Scientist: The target is a DUF4242 domain-containing protein from Cyanobacteriota, possibly just one domain of it: MVHVVIEATYNPPLNDETMEALEKKITPCLKARNLIWIRSLISRDGRRSVCEYKAADTETVREVYRQIGINVKSAWVAEIVSPD

The starting nanobody, numbered sequentially along the chain, is: QVQLVESGGGSVQAGGSLRLSCAASGSVSEIYAMGWFRQAPGKEREGVAALNVRSGSTYYANSVKGRFTVSLDNAKNTVYLQMNSLKPEDTALYYCAASTTVVFRLLRPKKYEYWGQGTQVTVSA

Here is the predicted structure of the unmutated complex.
């Protein structure tokens, strides 16, 4: 399993209702592919996200986003570097 | 179906500590998120601390950061809330909650399907 970072865009912007719909749509997709959602950063205007997953590869995460209809800007394997 | 049973509440003086426990049973393999919520008299229920059961990621309300720690014992299907440096403002009925759906905003009570009966925490000055 590798750490995958995926950047996505939203038009119209995310709000509470569309977030709730995504929660429902993504749950079976993550379960089916054994993806582990780690965290997400969402822009204050709701137009962009950067999300982190543990996954087999970037294509596995891209397949989920394609299936649920999220526009992907980039996806790449990352190494974590953080403060102590 | 998921059942949740809280324990560990009680009365303490300010500066004291308590450890809350929440044992989950039933369809525990379906759980994605577990968390602690609290409600003081006359106030809305608010998120305190929660975790993503799959990733182990934790989230805390700003008012409890550095004082409270949420943790999970997978073998016992039990989530804990270690509450240190307690203040009178922490006095509330504390609830354990669980969701079988991915929860993006872990501290939002609306996202949780299953709830315990609550355990009272009282912090005197």
């Amino acid at each position: 399993m590798v750490h995958v970072v995926i950047e996505a865009t939203y038009n119209p912007p995310l709000n509470d209702e569309t977030m709730e719909a995504l929660e429902k749509k993504i749950t079976p997709c993550l379960k089916a592919r054994n993806l582990i959602w780690i965290r997400s950063l969402i822009s204050r205007d709701g137009r962009r996200s950067v999300c982190e997953y543990k996954a087999a590869d970037t294509e596995t995460v891209r397949e989920v986003y394609r299936q649920i209809g999220i526009n992907v800007k980039s996806a790449w394997v990352a190494e974590i570097v953080s403060p102590d | 179906q998921v059942q949740l049973v809280e324990s560990g509440g009680g009365s303490v003086q300010a500066g004291g500590s308590l450890r809350l426990s929440c044992a989950a049973s039933g369809s525990v393999s379906e759980i994605y998120a577990m968390g602690w919520f609290r409600q003081a008299p006359g106030k809305e229920r608010e998120g305190v601390a929660a975790l993503n059961v799959r990733s182990g990621s934790t989230y805390y309300a700003n008012s409890v950061k550095g004082r409270f720690t949420v943790s999970l014992d997978n073998a016992k299907n039990t989530v804990y809330l270690q509450m240190n440096s307690l203040k009178p403002e922490d006095t509330a009925l504390y609830y354990c909650a669980a969701s079988t759906t991915v929860v993006f905003r872990l501290l939002r009570p609306k996202k949780y399907e299953y709830w315990g009966q609550g355990t009272q925490v009282t912090v005197s000055a």

Colleague: All structures and binding effects here are computed rather than measured, so they may be mistaken.

Scientist: Is K111→V, in the binder's CDR3, a favourable substitution?

Colleague: It is predicted to be neutral. K111 forms salt bridges with the target's helical E20 and E23. Valine gives these up but rests against E20, as the binder's K110 now does too. The added packing may offset the lost charge pairing. The starting design remains the running best.

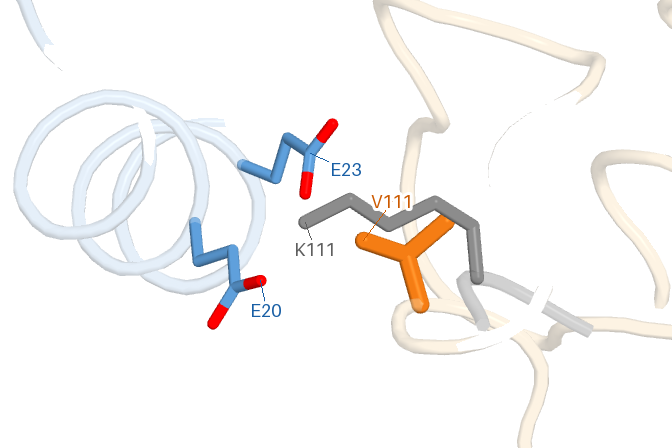
K111→V beside target E20 and E23, with the old side chain gray, the new one orange and target residues blue. Here and below, any dashes link polar atoms that lie close in one sampled model; the discussion ignores those that don't recur across predictions.

Scientist: Is S57→M, in CDR2, a gain or a loss?

Colleague: A predicted gain. Serine hydrogen-bonds to the backbone of I38, on a target strand, whereas methionine lies against that residue. A flexible, nonpolar side chain plausibly suits the isoleucine well enough to outweigh the lost bond. This mutant becomes the running best.

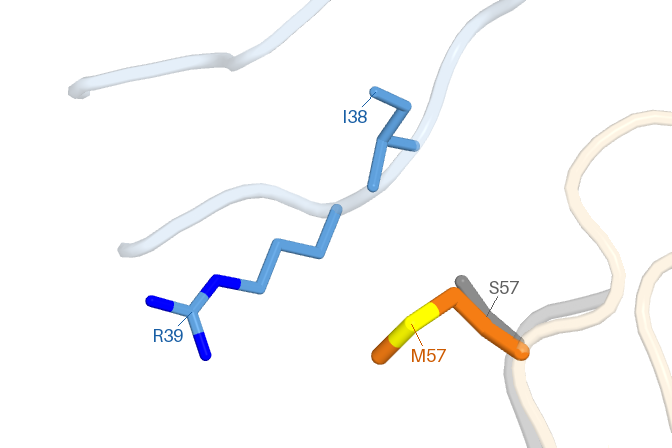
S57→M with target I38 and R39.

Scientist: Better, worse or a tie for S55→A in CDR2 with F104→Y in CDR3?

Colleague: Worse, as modelled. Alanine keeps serine's contact with target I38. F104 nestles among the target's M19, L22, E23 and W37, with a backbone hydrogen bond to E23, but tyrosine retains only the packing with M19 and E23. The binder's V102 also loses target I26. The added hydroxyl may fit poorly in this largely nonpolar site, though the two substitutions aren't separated. Neither is kept.

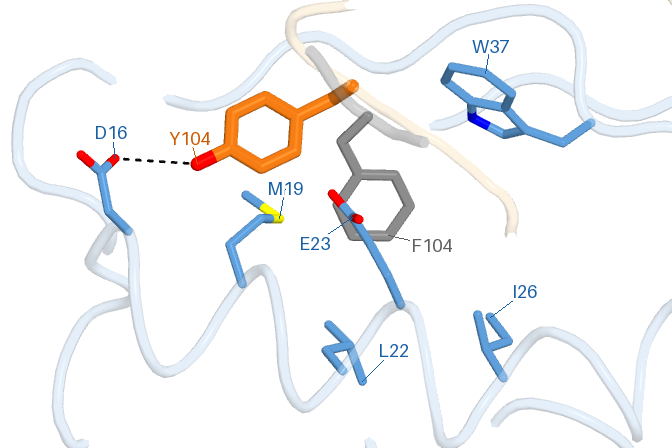
F104→Y among target M19, L22, E23, I26 and W37.

Scientist: Does F104→K help binding?

Colleague: No, it is predicted to be far worse, and the binder can't be placed reliably on the target. Lysine might seem a partner for the target's E23, but it removes the ring that meets M19, L22 and W37. Putting a charge among those residues is probably costly.

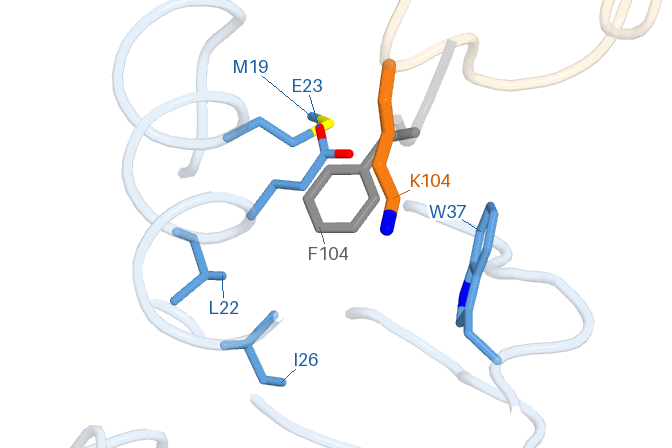
F104→K among target M19, L22, E23, I26 and W37.

Scientist: Would you call Y32→T in CDR1 with S55→N a gain or a loss?

Colleague: A large predicted loss. Y32 leans on the target's helix at T27 and K31, and S55 touches its I38. The mutant has no dependable bound structure in which to trace new contacts. Threonine may be too short to replace the ring, but asparagine could also be responsible.

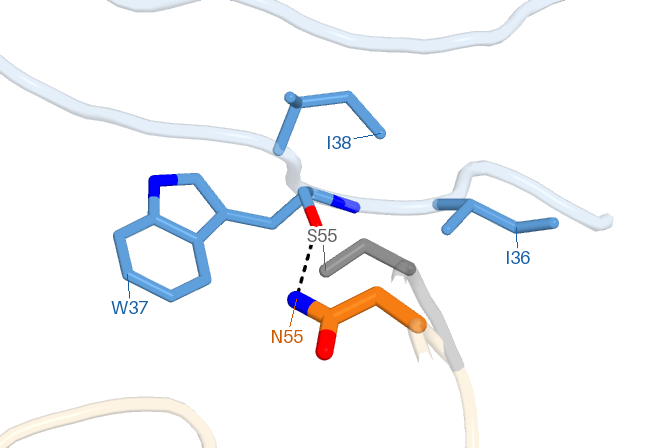
S55→N near target I36, W37 and I38.

Scientist: How would you tag E30→W, in CDR1?

Colleague: Worse, by prediction. The binder's E30 makes a salt bridge with the target's K31. Tryptophan still touches that lysine but can't pair with its charge, so the acid seems more valuable here than a large ring. E30 stays.

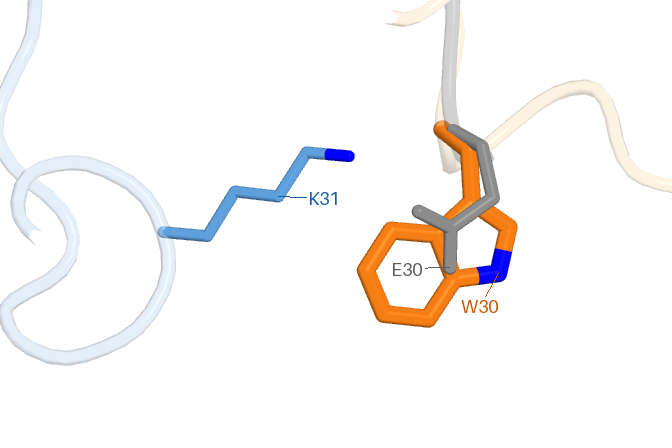
E30→W beside target K31.

Scientist: Is S55→K together with R105→E favourable?

Colleague: No, it is computed to be strongly unfavourable, leaving the binding arrangement uncertain. R105, in CDR3, pairs with the target's D16, and glutamate would turn that attraction into repulsion. Lysine, meanwhile, brings a charge to where serine touches the target's nonpolar I38. Either could do harm, and their shares are unknown.

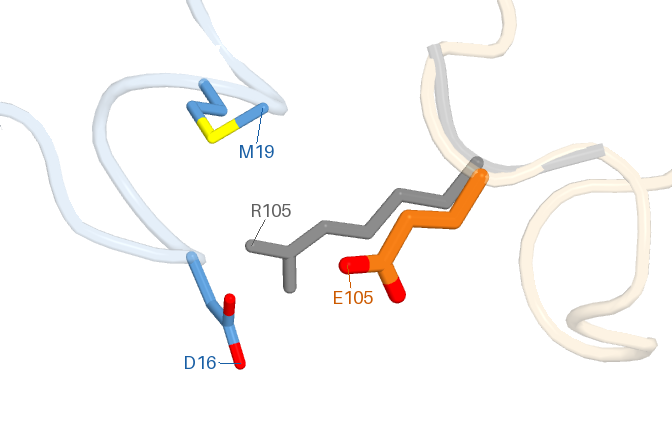
R105→E near target D16 and M19, with the mutant overlaid on the earlier design's pose.

Scientist: Does the binder gain or lose from Y32→R?

Colleague: It is expected to lose heavily, and no convincing complex emerges. Tyrosine offers an uncharged ring to the target's T27 and K31. Arginine would remove that surface and put a positive charge near the lysine, which may explain the result.

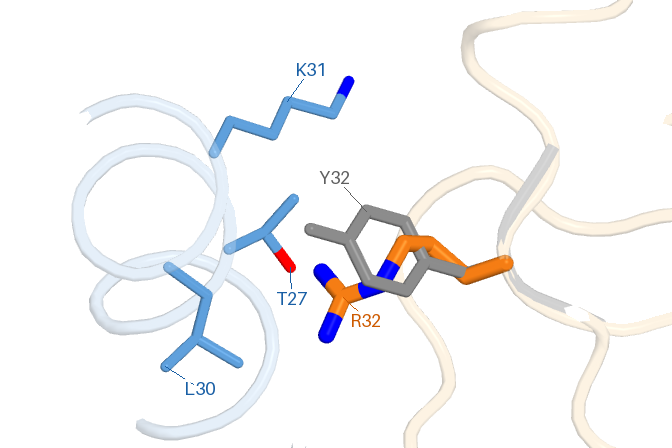
Y32→R near target T27, L30 and K31, with the mutant overlaid on the earlier design's pose.

Scientist: And Y59→D, in CDR2: better, worse or tied?

Colleague: A predicted tie. Tyrosine only grazes the target's R39, and aspartate makes no lasting contact despite its complementary charge. Elsewhere, the binder's N52 loses its hydrogen bond to the backbone of target W37, M57 leaves target I38, and V102 trades target I26 for E23. The contacts don't explain why those losses cost so little. The running best still carries only S57→M.

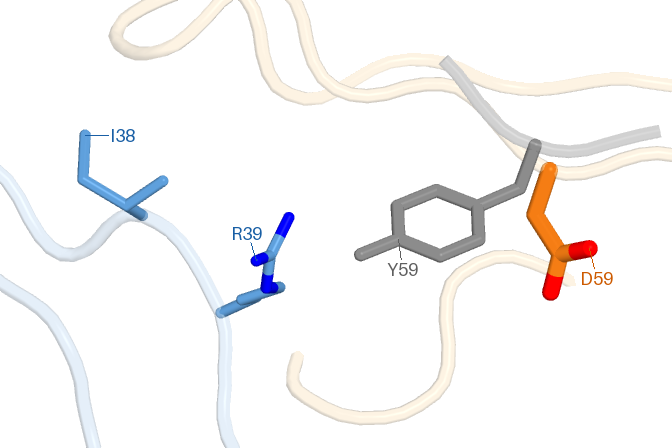
Y59→D near target I38 and R39.

Scientist: Does combining F104→L and R105→H favour binding?

Colleague: No, the prediction is much worse, without a trustworthy placement on the target. Leucine is nonpolar but lacks the ring that spans the target's M19, L22, E23 and W37. Histidine, shorter than arginine and mostly uncharged, is unlikely to preserve the salt bridge to target D16. This pair alone can't tell us which matters more.

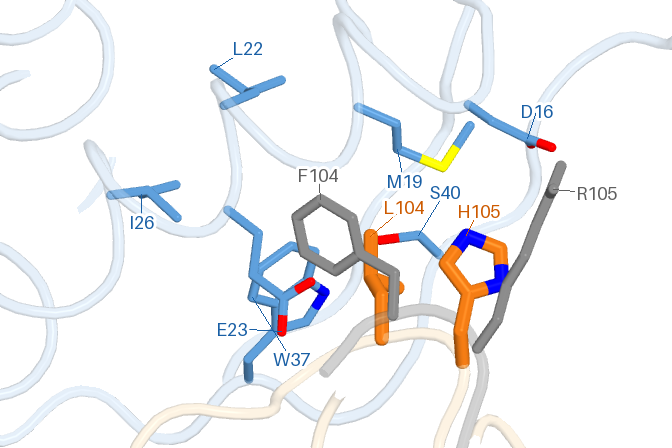
F104→L and R105→H with target D16, M19, L22, E23, I26 and W37.

Scientist: Gain or loss for T101→D, in CDR3?

Colleague: A steep modelled loss, with no well-defined docking. Threonine only brushes the target's T27, so lost contact hardly accounts for it. Aspartate might be repelled by the target's nearby E23, or might disturb the loop carrying V102 and F104. A position with little contact can still be sensitive.

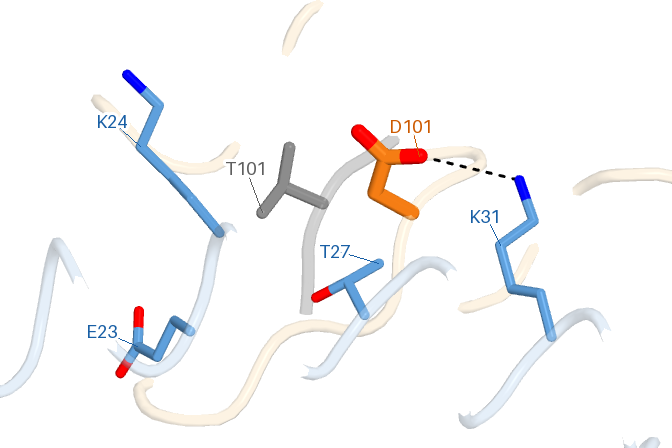
T101→D near target E23, K24, T27 and K31.

Scientist: Which label fits F104→N?

Colleague: Far worse, in the predictions, and again it is unclear how the binder would sit. A small polar amide presumably can't cover the target's M19, L22 and W37 as phenylalanine does. Avoiding a charge is apparently not enough at this position.

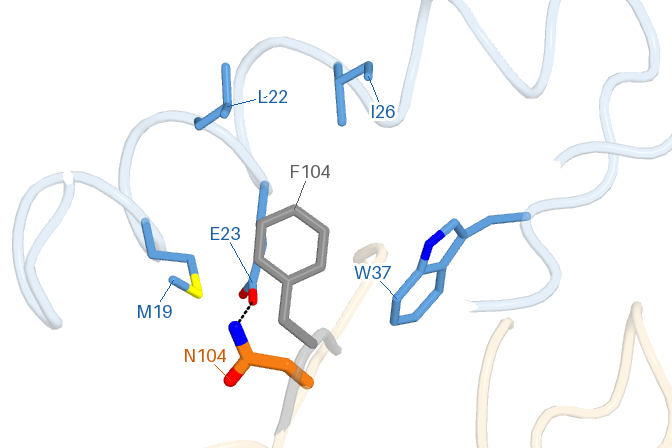
F104→N among target M19, L22, E23, I26 and W37.

Scientist: Is K111→R a favourable change?

Colleague: Yes, it is predicted to be favourable. In the running best, lysine has a salt bridge to the target's E23. Arginine bridges to both E20 and E23, lies against E20 and hydrogen-bonds to the backbone of D16. Its broad guanidinium group probably engages this acidic stretch more fully while keeping the positive charge. The new running best has S57→M and K111→R.

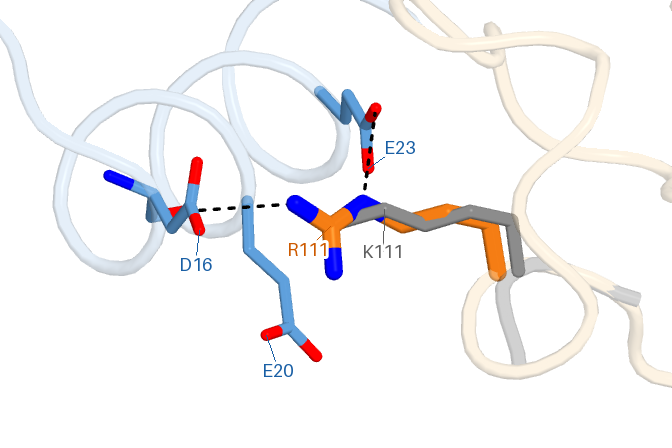
K111→R with target D16, E20 and E23.

Scientist: Is F104→L on its own a gain or a loss?

Colleague: A large computed loss. Leucine preserves the contacts with the target's M19, E23 and W37, and the backbone hydrogen bond to E23, but no longer reaches L22. The binder's V102 also loses its packing against target T27. Nonpolar character alone seems insufficient, so the ring's size and flat shape probably matter.

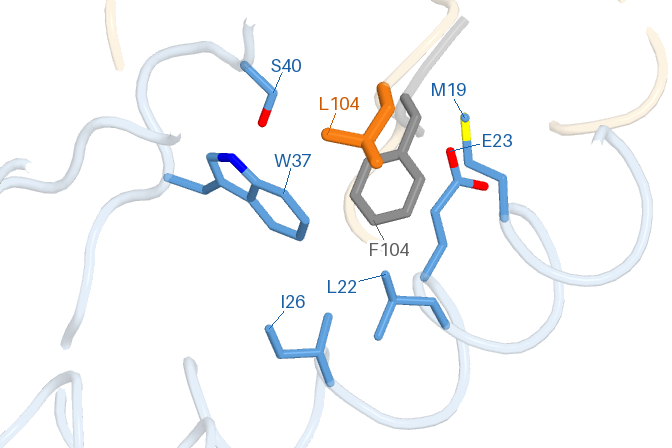
F104→L among target M19, L22, E23, I26 and W37.

Scientist: Better, worse or a tie for F104→R?

Colleague: Much worse, as predicted, with no reliable bound position. Arginine has length and a flat tip, but its charge is probably unwelcome where phenylalanine meets the target's M19, L22 and W37. What suits position 111 doesn't transfer here, even though both positions contact target E23.

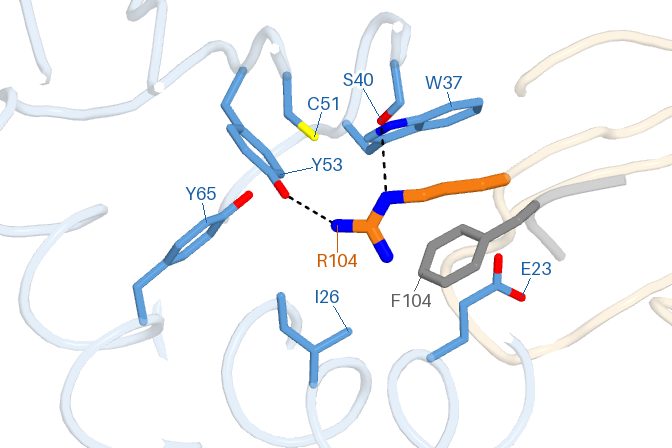
F104→R with target E23, I26, W37, S40, C51, Y53 and Y65.

Scientist: Does S55→Y improve binding?

Colleague: The predicted effect is neutral. Serine touches only the target's I38, while tyrosine spreads across I36, I38 and K54 on the strands. The binder's N52 gains a hydrogen bond to the I38 backbone, but V102 loses its packing against target T27. Gains on the strands may be offset at the helix. The running best is unchanged.

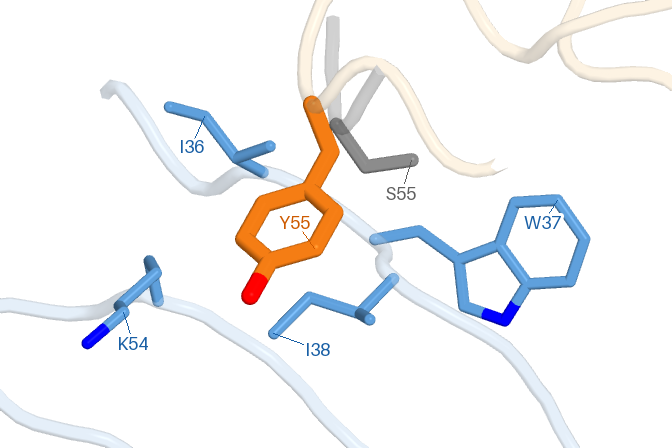
S55→Y with target I36, W37, I38 and K54.

Scientist: Is Y32→F together with S55→Y a gain or a loss?

Colleague: A predicted gain, and it becomes the running best. Y32 touches only target T27 in the preceding design, whereas phenylalanine reaches T27, L30 and K31. Y55 again covers target I36, I38 and K54, and N52 again bonds to the I38 backbone. V102 gives up packing against target T27 but picks up E23 and L30.

Since S55→Y alone ties, Y32→F seems to tip the balance, perhaps because a ring without the hydroxyl settles more easily against the target's L30. It isn't tried alone, however, so the gain may need both.

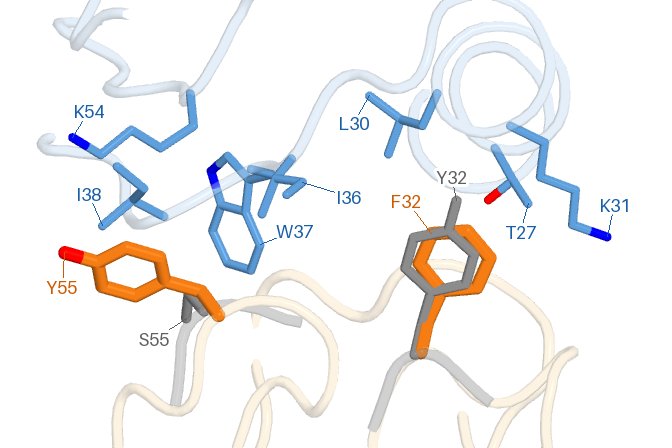
Y32→F and S55→Y with target T27, L30, K31, I36, I38 and K54.

Scientist: Which design is best overall?

Colleague: That last mutant, carrying Y32→F, S55→Y, S57→M and K111→R. It is predicted to bind far better than the start, with a confidently modelled interface. Its sequence is: QVQLVESGGGSVQAGGSLRLSCAASGSVSEIFAMGWFRQAPGKEREGVAALNVRYGMTYYANSVKGRFTVSLDNAKNTVYLQMNSLKPEDTALYYCAASTTVVFRLLRPKRYEYWGQGTQVTVSA

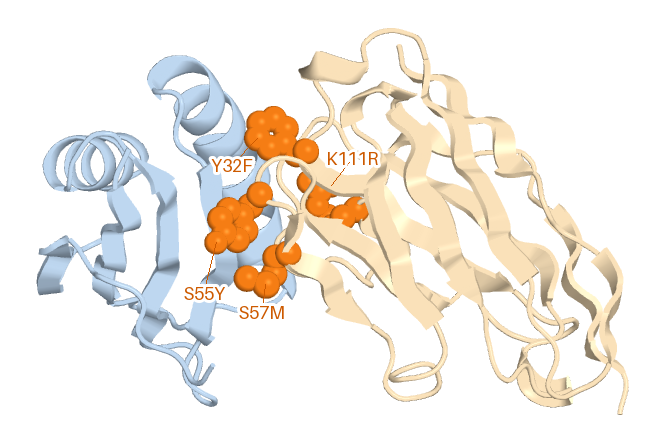
The whole final complex, with the target pale blue, the binder pale orange and side chains that differ from the start as orange spheres.

Scientist: So what does this target want from a binder?

Colleague: The predictions favour a nonpolar centre flanked by complementary charges. Above all, they favour phenylalanine at binder position 104, against the target's M19, L22, E23 and W37. Beside it, V102 meets target E23, L30 and W37 and makes a backbone hydrogen bond to T27. An uncharged ring suits position 32, over target T27, L30 and K31, with phenylalanine in the best design.

Along the target's strands, N52 contacts W37 and the I38 backbone, and Y55 covers I36, I38 and K54, though it brings no clear gain alone. Methionine is favoured over serine at 57, although it isn't among the final design's main contacts.

The target's acidic D16, E20 and E23 are met by the binder's positive R105, R108, K110 and R111. Position 111 tolerates valine but does best with arginine. The target's K31 is better served by glutamate than tryptophan at binder position 30.

The predictions argue against replacing F104, even with leucine, and against arginine at 32 or aspartate at 101. Removing the positive charge at 105 also looks risky, though that evidence comes only from paired substitutions.